The target is a bacterial acyl carrier protein.

Target sequence: MISDRELEKKILNVLEEEFELDPEDLKPEANLYEDLGLDSLDAVDMVVALEKAFGMKFTNQEALREVRTIADLFKLLKEIRDANIDAVSKNSSS

Starting nanobody, numbered sequentially along its chain: EVQLVESGGGLVQAGGSLRLSCVASGITFDDHMSAWYRQPPGNERDWVATILDTRINYADSVKGRFTVSRDNAKNTLYLQMNSLEPEDTATYYCWDSSKDIWGQGTLVTVSS

Backbone model:
Amino acid sequence: MISDRELEKKILNVLEEEFELDPEDLKPEANLYEDLGLDSLDAVDMVVALEKAFGMKFTNQEALREVRTIADLFKLLKEIRDANIDAVSKNSSS
Amino acid sequence: EVQLVESGGGLVQAGGSLRLSCVASGITFDDHMSAWYRQPPGNERDWVATILDTRINYADSVKGRFTVSRDNAKNTLYLQMNSLEPEDTATYYCWDSSKDIWGQGTLVTVSS
């Protein structure tokens, strides 16, 4: 199970490396679009890069598209992590 | 049950120093991201600093004057503010990523 610390570092690394963003701009309230300059196509690329980095597929891309800030992205990915752990643990997926 | 409590604010003359503290209860600071923000009177909340493990970043307006640090043994986040200017007058808030929660704030007033 990936810790909160490692999850947060991995998200920031994806943003820095895939989109060449400055680490100083990746503050909690930074808006992915308005502050960091991503567009709707970048949002798709971000989802793909995160799936690759975490080794998992995200089933609710609409929720990811609705994320606005770094803090919200952290929160959503923690929810996905927790839900994925529960599904694997129960050995009963849909 | 989860709470962040800021303290250390007050009235200080320009050029002075203050150290703010933020004590967590109901959660443990644990090297995940924490931050300081401030809200000047009549304005929106502005980012001041973040700390995530060894990654520390500051807003340009405070670089070289403010230092964020964390003492996990005391479950406390600090903001050391030096060379204070009247424009630093604001209510200062701490934030933590574990539950996306905010403290109640501590007022800093810098007089000229």
């Amino acid at each position: 199970m990936i810790s909160d610390r490692e999850l947060e570092k991995k998200i920031l690394n994806v943003l820095e490396e895939e989109f060449e963003l400055d680490p100083e701009d990746l503050k909690p309230e930074a808006n992915l679009y308005e502050d960091l300059g991503l567009d709707s196509l970048d949002a798709v690329d971000m989802v793909v890069a995160l799936e690759k980095a975490f080794g998992m597929k995200f089933t609710n891309q609409e929720a990811l598209r609705e994320v606005r800030t770094i803090a919200d992205l952290f929160k959503l990915l923690k929810e996905i992590r927790d839900a994925n752990i529960d599904a694997v643990s129960k050995n009963s997926s849909s | 049950e989860v709470q962040l409590v800021e303290s250390g604010g007050g009235l200080v003359q320009a050029g002075g120093s203050l150290r703010l503290s933020c004590v967590a209860s109901g959660i443990t600071f644990d090297d995940h991201m924490s931050a300081w923000y401030r809200q000047p009177p009549g304005n929106e909340r502005d980012w001041v600093a973040t700390i995530l493990d060894t990654r520390i970043n500051y807003a340009d307006s405070v670089k070289g004057r403010f230092t964020v640090s964390r003492d996990n043994a005391k479950n406390t986040l600090y903001l050391q503010m030096n060379s204070l200017e009247p424009e630093d007058t604001a209510t200062y808030y701490c934030w933590d990523s574990s539950k996306d929660i905010w403290g109640q704030g501590t007022l800093v007033t810098v007089s000229s």

All structures, and the effect of every change, are inferred from computational predictions and are not measured.

## Round 1: positions 57 and 95

Changing the binder's asparagine 57 to proline and tryptophan 95 to tyrosine is predicted to weaken binding greatly. In the starting design, Asn57 in CDR2 rests against target Glu24, and Tryptophan 95 in CDR3 covers target Pro28 and Ala71. The variant cannot be placed reliably on the target. Proline may distort the backbone, or the smaller ring may cover less surface, but the two effects cannot be separated.

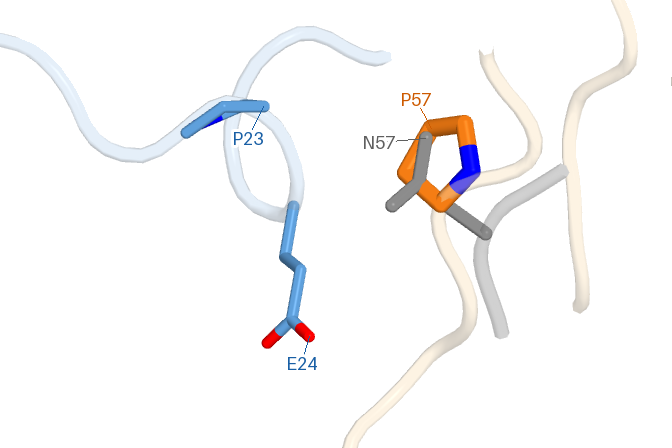
Asparagine 57 to proline near target Pro23 and Glu24, with the old side chain gray, the new one orange and target residues blue. Throughout, dashed lines are the polar contacts of just the one model drawn; the description keeps to bonds found in a majority of the models.

## Round 2: positions 33 and 100

Methionine 33 to valine, with aspartate 100 to tyrosine, gives a far poorer predicted binder than the start. Met33 in CDR1 lies against target Phe74 and hydrogen-bonds through its backbone to target Glu8, while Asp100 in CDR3 forms a salt bridge with target Lys75. No dependable complex emerges, perhaps because valine lacks reach or tyrosine lacks charge.

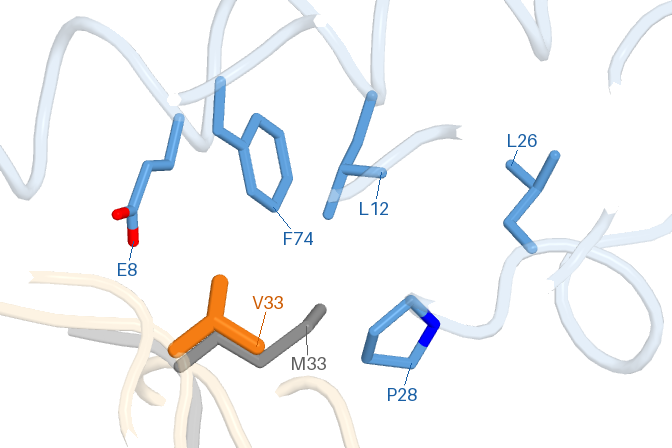
Methionine 33 to valine among target Glu8, Leu12, Leu26, Pro28 and Phe74.

## Round 3: positions 55 and 98

Arginine 55 to tyrosine and serine 98 to alanine are together predicted to diminish binding, so the starting design stands. Arg55 in CDR2 contacts target Leu12 and pairs with target Glu16, whereas Ser98 in CDR3 only grazes target Lys78. Losing the salt bridge is a plausible cause, although the variant's placement is uncertain.

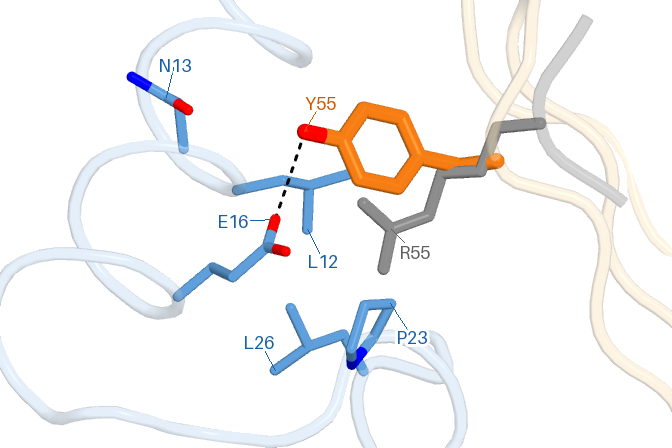
Arginine 55 to tyrosine beside target Leu12, Asn13 and Glu16.

## Round 4: position 30

Aspartate 30 to glutamate is predicted to strengthen binding, making this the best design so far. The CDR1 side chain lengthens by one methylene but still only brushes target Arg5. Elsewhere, binder His32 gains a hydrogen bond to target Asp4, and binder Asp53 loses its salt bridge with Arg5. The loop may settle differently, but these contacts do not clearly explain the gain.

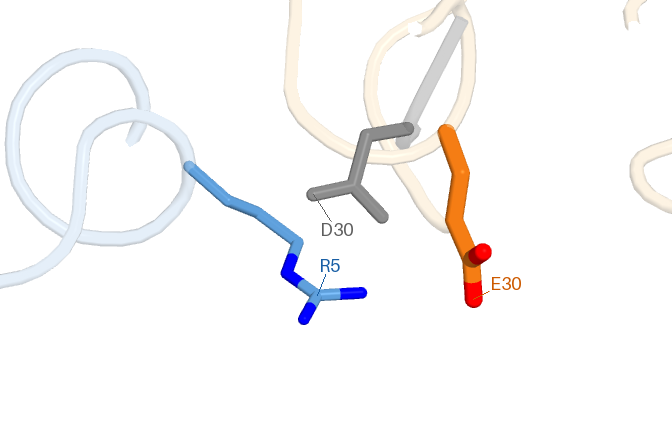
Aspartate 30 to glutamate beside target Arg5.

## Round 5: positions 50 and 98

With threonine 50 to glutamine and serine 98 to tyrosine, the design is predicted to bind better, and both changes are kept. Thr50 in CDR2 scarcely reaches target Pro28, whereas the longer Gln50 hydrogen-bonds to the backbone of target Leu26. Tyr98 makes only glancing contact with target Asp4 and Lys78. The new bond may outweigh the packing lost elsewhere on target Pro23, Glu24 and Ala71, though neither change is tested alone.

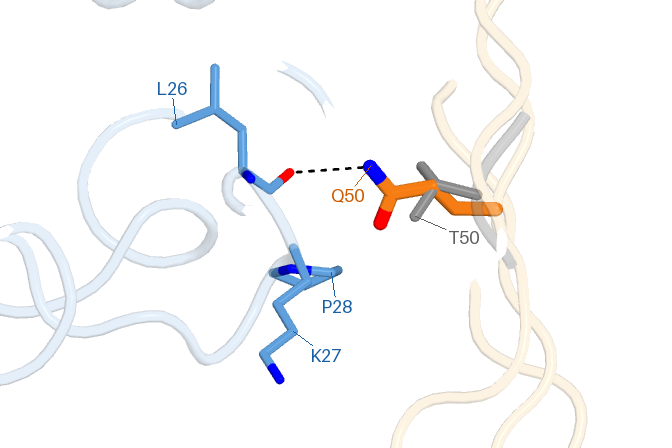
Threonine 50 to glutamine near target Leu26, Lys27 and Pro28.

## Round 6: positions 55 and 98

Arginine 55 to lysine, with tyrosine 98 to aspartate, is predicted to boost binding, and the pair is carried forward. Lys55 preserves the salt bridge with target Glu16 while trading contacts with target Leu12 and Asn13 for packing against Pro23. Asp98 sits near target Asp4, normally a repulsive arrangement. Binder Asp31, however, gains a salt bridge with target Arg5, so part of the benefit may be indirect.

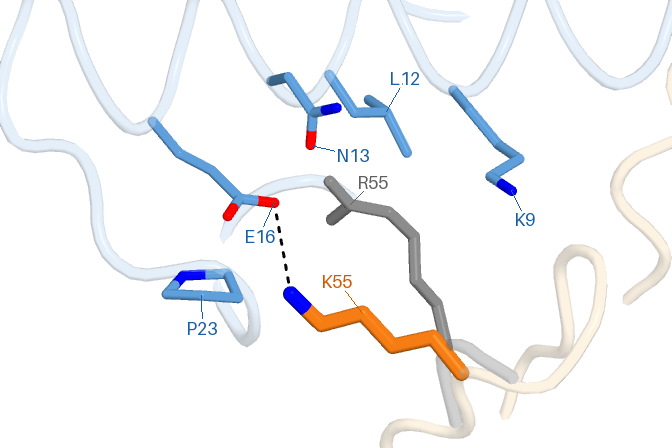
Arginine 55 to lysine near target Leu12, Asn13, Glu16 and Pro23.

## Round 7: positions 33 and 55

Methionine 33 to lysine and lysine 55 back to arginine are predicted to weaken binding sharply, and are dropped. Met33 lies against target Pro28 and Phe74, and Lys55 pairs with target Glu16. The variant has no well-defined binding mode. Since earlier designs accommodate Arg55, the likelier cause is the charge that Lys33 brings to a nonpolar patch.

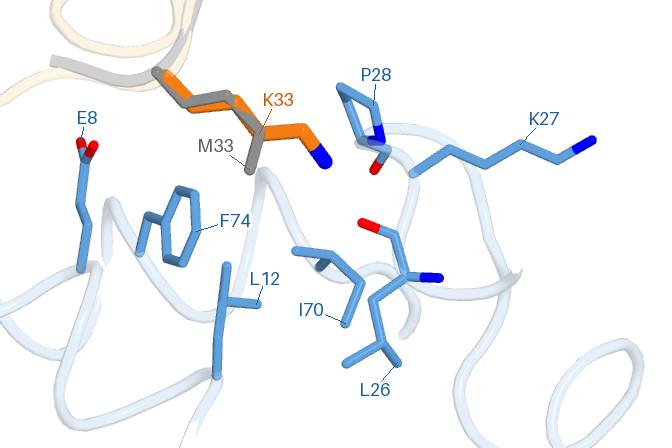
Methionine 33 to lysine, overlaid on the earlier design's pose, near target Glu8, Pro28 and Phe74.

## Round 8: positions 52 and 57

Changing leucine 52 to methionine and asparagine 57 to tyrosine yields a much poorer predicted binder. Both CDR2 residues actually extend their contacts: Met52 reaches target Leu12 as well as Glu8 and Lys9, and Tyr57 settles against target Pro23 and Glu24, which Asn57 only skims. However, binder Asp53 stops packing against target Arg5 and Lys9, and binder Lys55 loses its bridge to target Glu16. The added packing seems to come at the neighbours' expense, and neither change is kept.

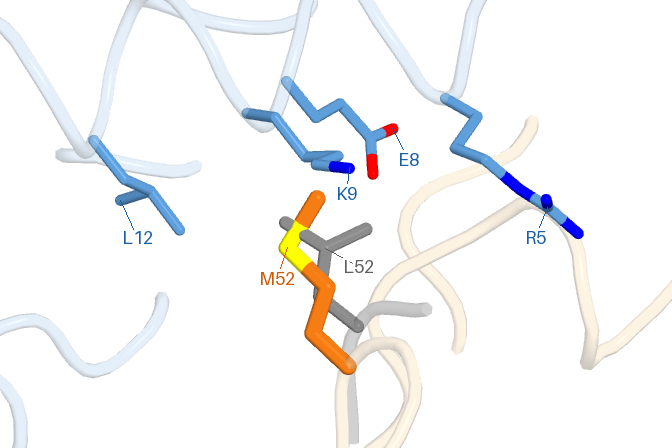
Leucine 52 to methionine among target Arg5, Glu8, Lys9 and Leu12.

## Round 9: positions 55 and 97

Lysine 55 to leucine, combined with serine 97 to aspartate, is predicted to diminish binding severely and is discarded. Leucine cannot replace the salt bridge to target Glu16, and Asp97 would put a negative charge where CDR3's Ser97 hydrogen-bonds to target Glu8. Either could explain why the variant finds no convincing position on the target.

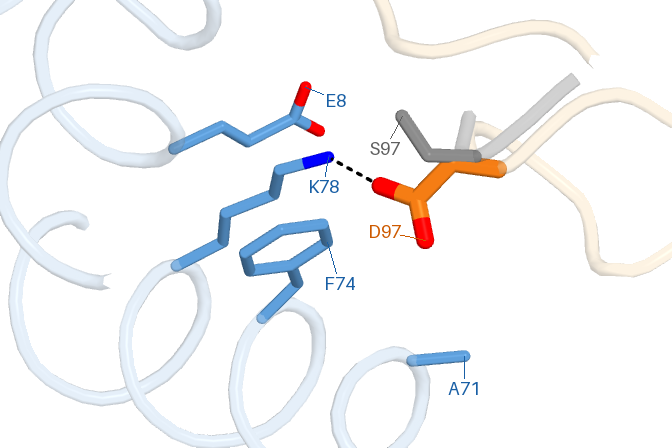
Serine 97 to aspartate near target Glu8, Ala71, Phe74 and Lys78.

## Round 10: positions 31 and 100

Aspartate 31 to glutamate and aspartate 100 to proline produce a better predicted binder, which becomes the best design so far. Glu31 in CDR1 retains both the backbone hydrogen bond and the salt bridge to target Arg5, and its longer side chain now also lies against that arginine. Pro100 has no consistent target contact, but it removes an acid from the vicinity of target Asp72. Closer packing and reduced repulsion may both contribute.

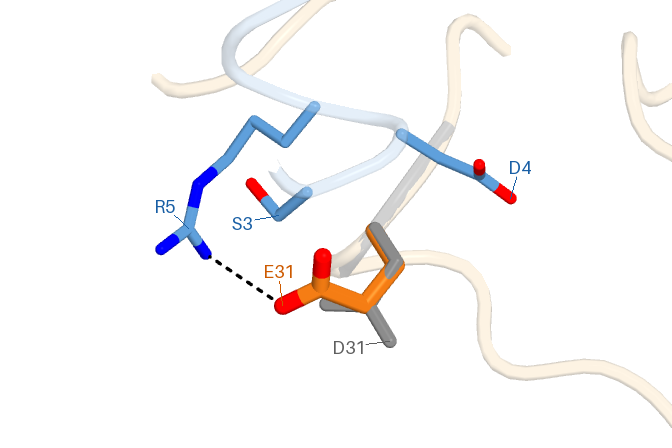
Aspartate 31 to glutamate beside target Ser3, Asp4 and Arg5.

## Round 11: positions 31 and 32

Glutamate 31 to alanine, with histidine 32 to arginine, leaves predicted binding about the same and is not adopted. Ala31 keeps only the backbone hydrogen bond to target Arg5. Arg32 replaces histidine's hydrogen bond and packing at target Asp4 with a salt bridge, but approaches the positive target Lys78. With new contacts elsewhere to Arg5 and Lys78, gains and losses appear to cancel.

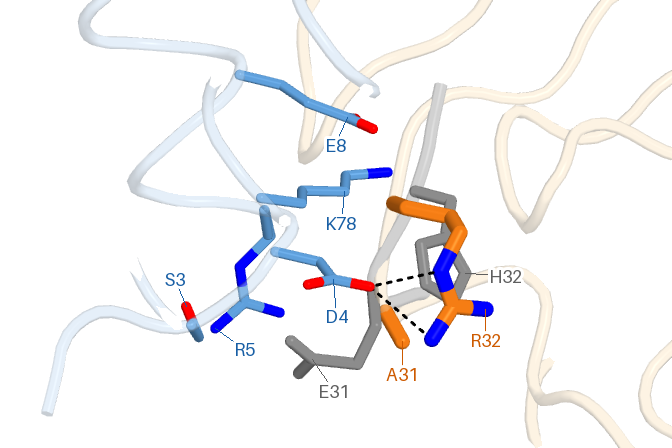
Histidine 32 to arginine and glutamate 31 to alanine near target Asp4, Arg5 and Lys78.

## Round 12: positions 53 and 97

After aspartate 53 to serine and serine 97 to aspartate, the design is predicted to bind far worse and is set aside. Its placement is unreliable, but the earlier contacts suggest two causes. Ser53 in CDR2 cannot maintain the salt bridge with target Lys9, and Asp97 would again face the like charge of target Glu8.

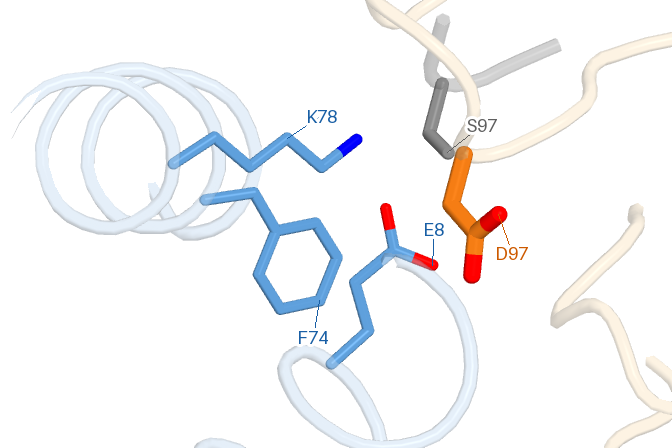
Serine 97 to aspartate beside target Glu8, Phe74 and Lys78.

## Round 13: position 98

Aspartate 98 to glutamine is predicted to weaken binding, so Asp98 stays. The neutral amide removes the apparent repulsion with target Asp4 and lightly touches target Lys78. The contacts do not explain the loss, which shows that relieving a like-charge pair need not help.

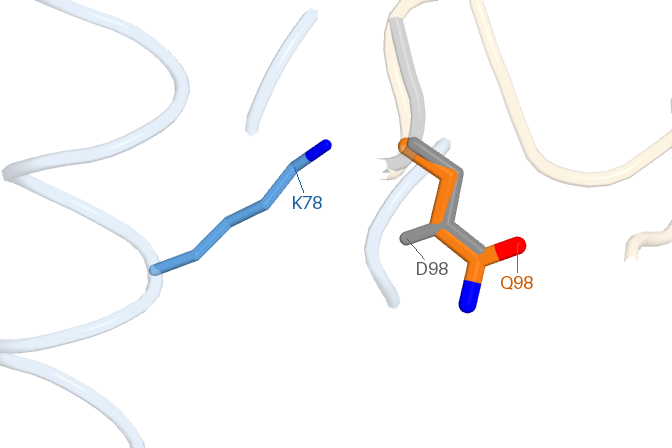
Aspartate 98 to glutamine beside target Lys78.

## Round 14: positions 33 and 57

Methionine 33 to leucine and asparagine 57 to tyrosine leave predicted binding essentially unchanged, and neither is retained. Leu33 reproduces methionine's backbone bond to target Glu8 and its packing against target Pro28 and Phe74. Tyr57 adds target Pro23 to the existing Glu24 contact. Its tolerance here suggests that the loss in round 8 arises from Met52 or from that particular combination.

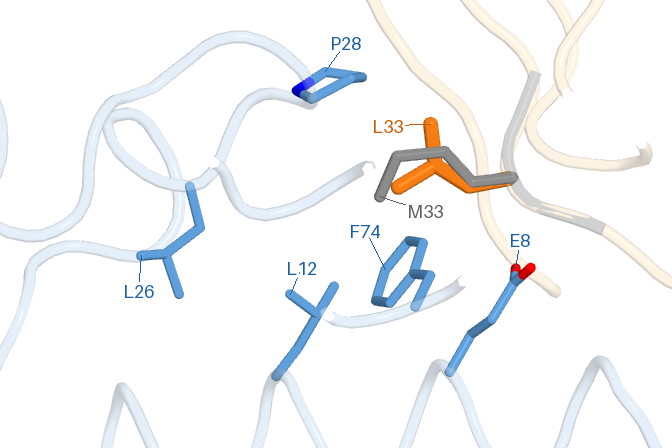
Methionine 33 to leucine among target Glu8, Leu12, Leu26, Pro28 and Phe74.

## Round 15: position 97

Serine 97 to asparagine makes a poorer predicted binder and is not kept. Asn97 still hydrogen-bonds to target Glu8, and it adds packing there and a backbone bond to target Lys78. Binder Glu31, however, no longer lies against target Arg5. Accommodating the larger residue may shift CDR1.

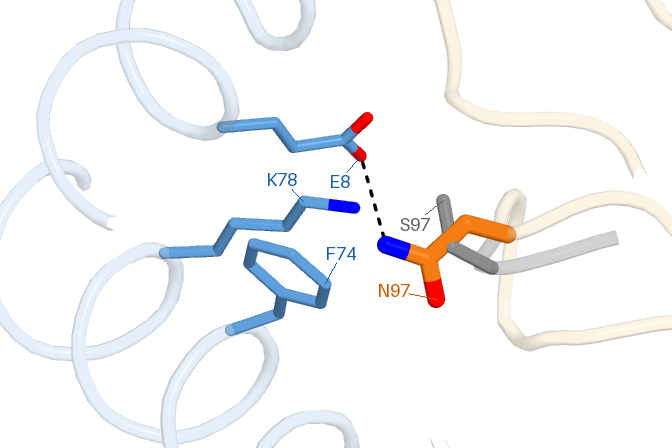
Serine 97 to asparagine near target Glu8, Phe74 and Lys78.

## Round 16: positions 53 and 99

Aspartate 53 to isoleucine, with lysine 99 to glutamine, is predicted to diminish binding greatly, and both are dropped. Asp53 contacts target Arg5 and forms a salt bridge with target Lys9, while Lys99 in CDR3 hardly meets target Lys75. No trustworthy complex results, and a hydrophobic residue facing this basic patch is the more plausible cause.

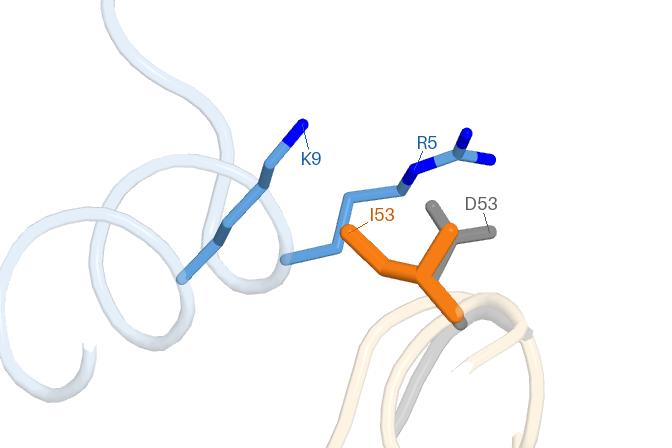
Aspartate 53 to isoleucine beside target Arg5 and Lys9.

## Round 17: positions 53 and 98

With aspartate 53 to glutamate and aspartate 98 to glutamate, the variant is predicted to bind much worse than the best design so far. Glu53 keeps the bridge to target Lys9 and adds one to target Arg5, but binder Glu30 loses its own bridge to Arg5. Glu98 remains near target Asp4. The acids may compete for the arginine, although this exchange hardly accounts for so large a loss.

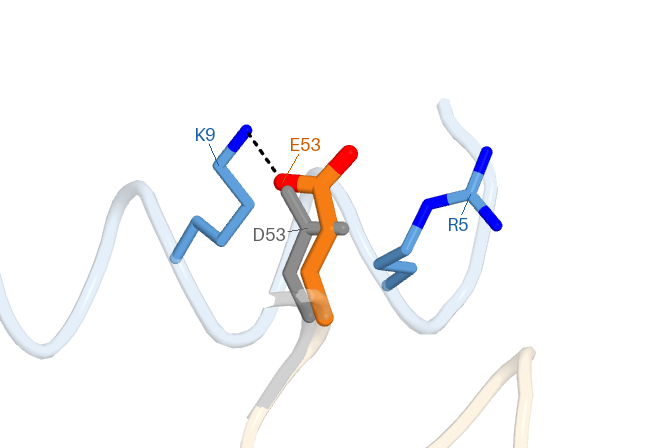
Aspartate 53 to glutamate beside target Arg5 and Lys9.

## Round 18: position 97

Serine 97 to tyrosine is predicted to weaken binding drastically, so the serine remains. Its small side chain hydrogen-bonds to target Glu8, whereas the tyrosine variant has no reliable docked position. As with asparagine, limited room is a reasonable explanation.

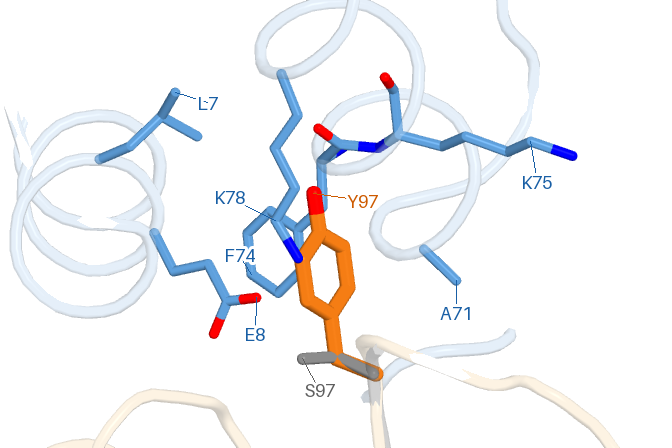
Serine 97 to tyrosine, overlaid on the earlier design's pose, near target Glu8, Phe74 and Lys78.

## Round 19: position 33

Methionine 33 to valine, this time alone, gives a far poorer predicted binder and is rejected. Val33 keeps the backbone bond to target Glu8 and contacts Glu8 and Phe74, but no longer reaches target Pro28. Binder Glu31 and Asp53 also lose packing against target Arg5 and Lys9, respectively. Given leucine's tolerance, the position seems to need length as well as hydrophobicity.

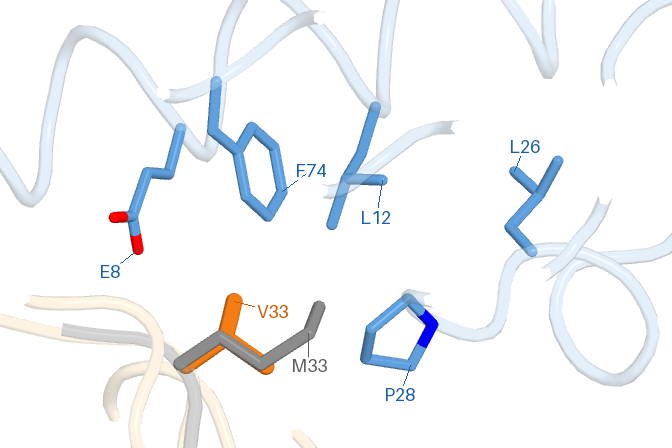
Methionine 33 to valine among target Glu8, Leu12, Leu26, Pro28 and Phe74.

## What the predictions favor

The best design overall comes from round 10 and is predicted to bind far better than the start. It carries Glu30, Glu31, Gln50, Lys55, Asp98 and Pro100.

Final sequence: EVQLVESGGGLVQAGGSLRLSCVASGITFEEHMSAWYRQPPGNERDWVAQILDTKINYADSVKGRFTVSRDNAKNTLYLQMNSLEPEDTATYYCWDSDKPIWGQGTLVTVSS

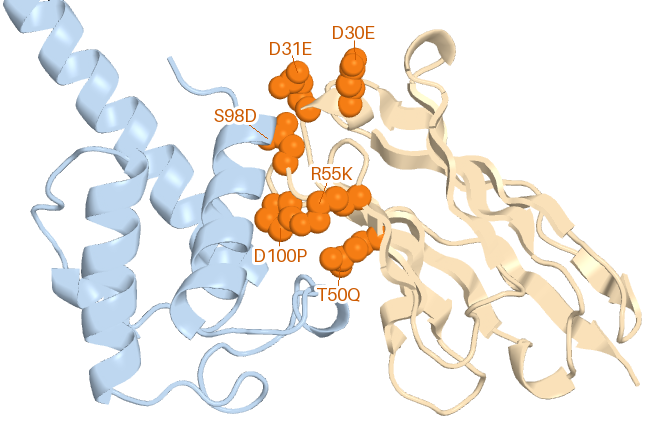
The final complex, with the target pale blue, the binder pale orange and side chains that differ from the start as orange spheres.

The predictions favor a binder that matches the target's charges around a nonpolar patch. Binder Glu30 and Glu31 engage target Arg5, binder Asp53 pairs with target Lys9, and a positive residue at binder position 55, here lysine, meets target Glu16. Target Pro28 and Phe74 suit a long hydrophobic residue at position 33, methionine or apparently leucine. Binder Trp95 and Tyr37 also cover Pro28, and binder Leu52 lies against target Glu8 and Lys9. Hydrogen bonds complete the interface, from binder His32, Gln50 and the small Ser97 to target Asp4, the Leu26 backbone and Glu8, respectively.

Single changes argue against valine at 33, larger residues at 97 and glutamine in place of Asp98. Paired changes suggest, less firmly, avoiding a charge at 33, methionine at 52, replacement of Asp53, a neutral residue at 55 and an acid at 97. Extra contacts at one position are a poor guide on their own, since several variants gain them while losing contacts elsewhere and are predicted to bind worse.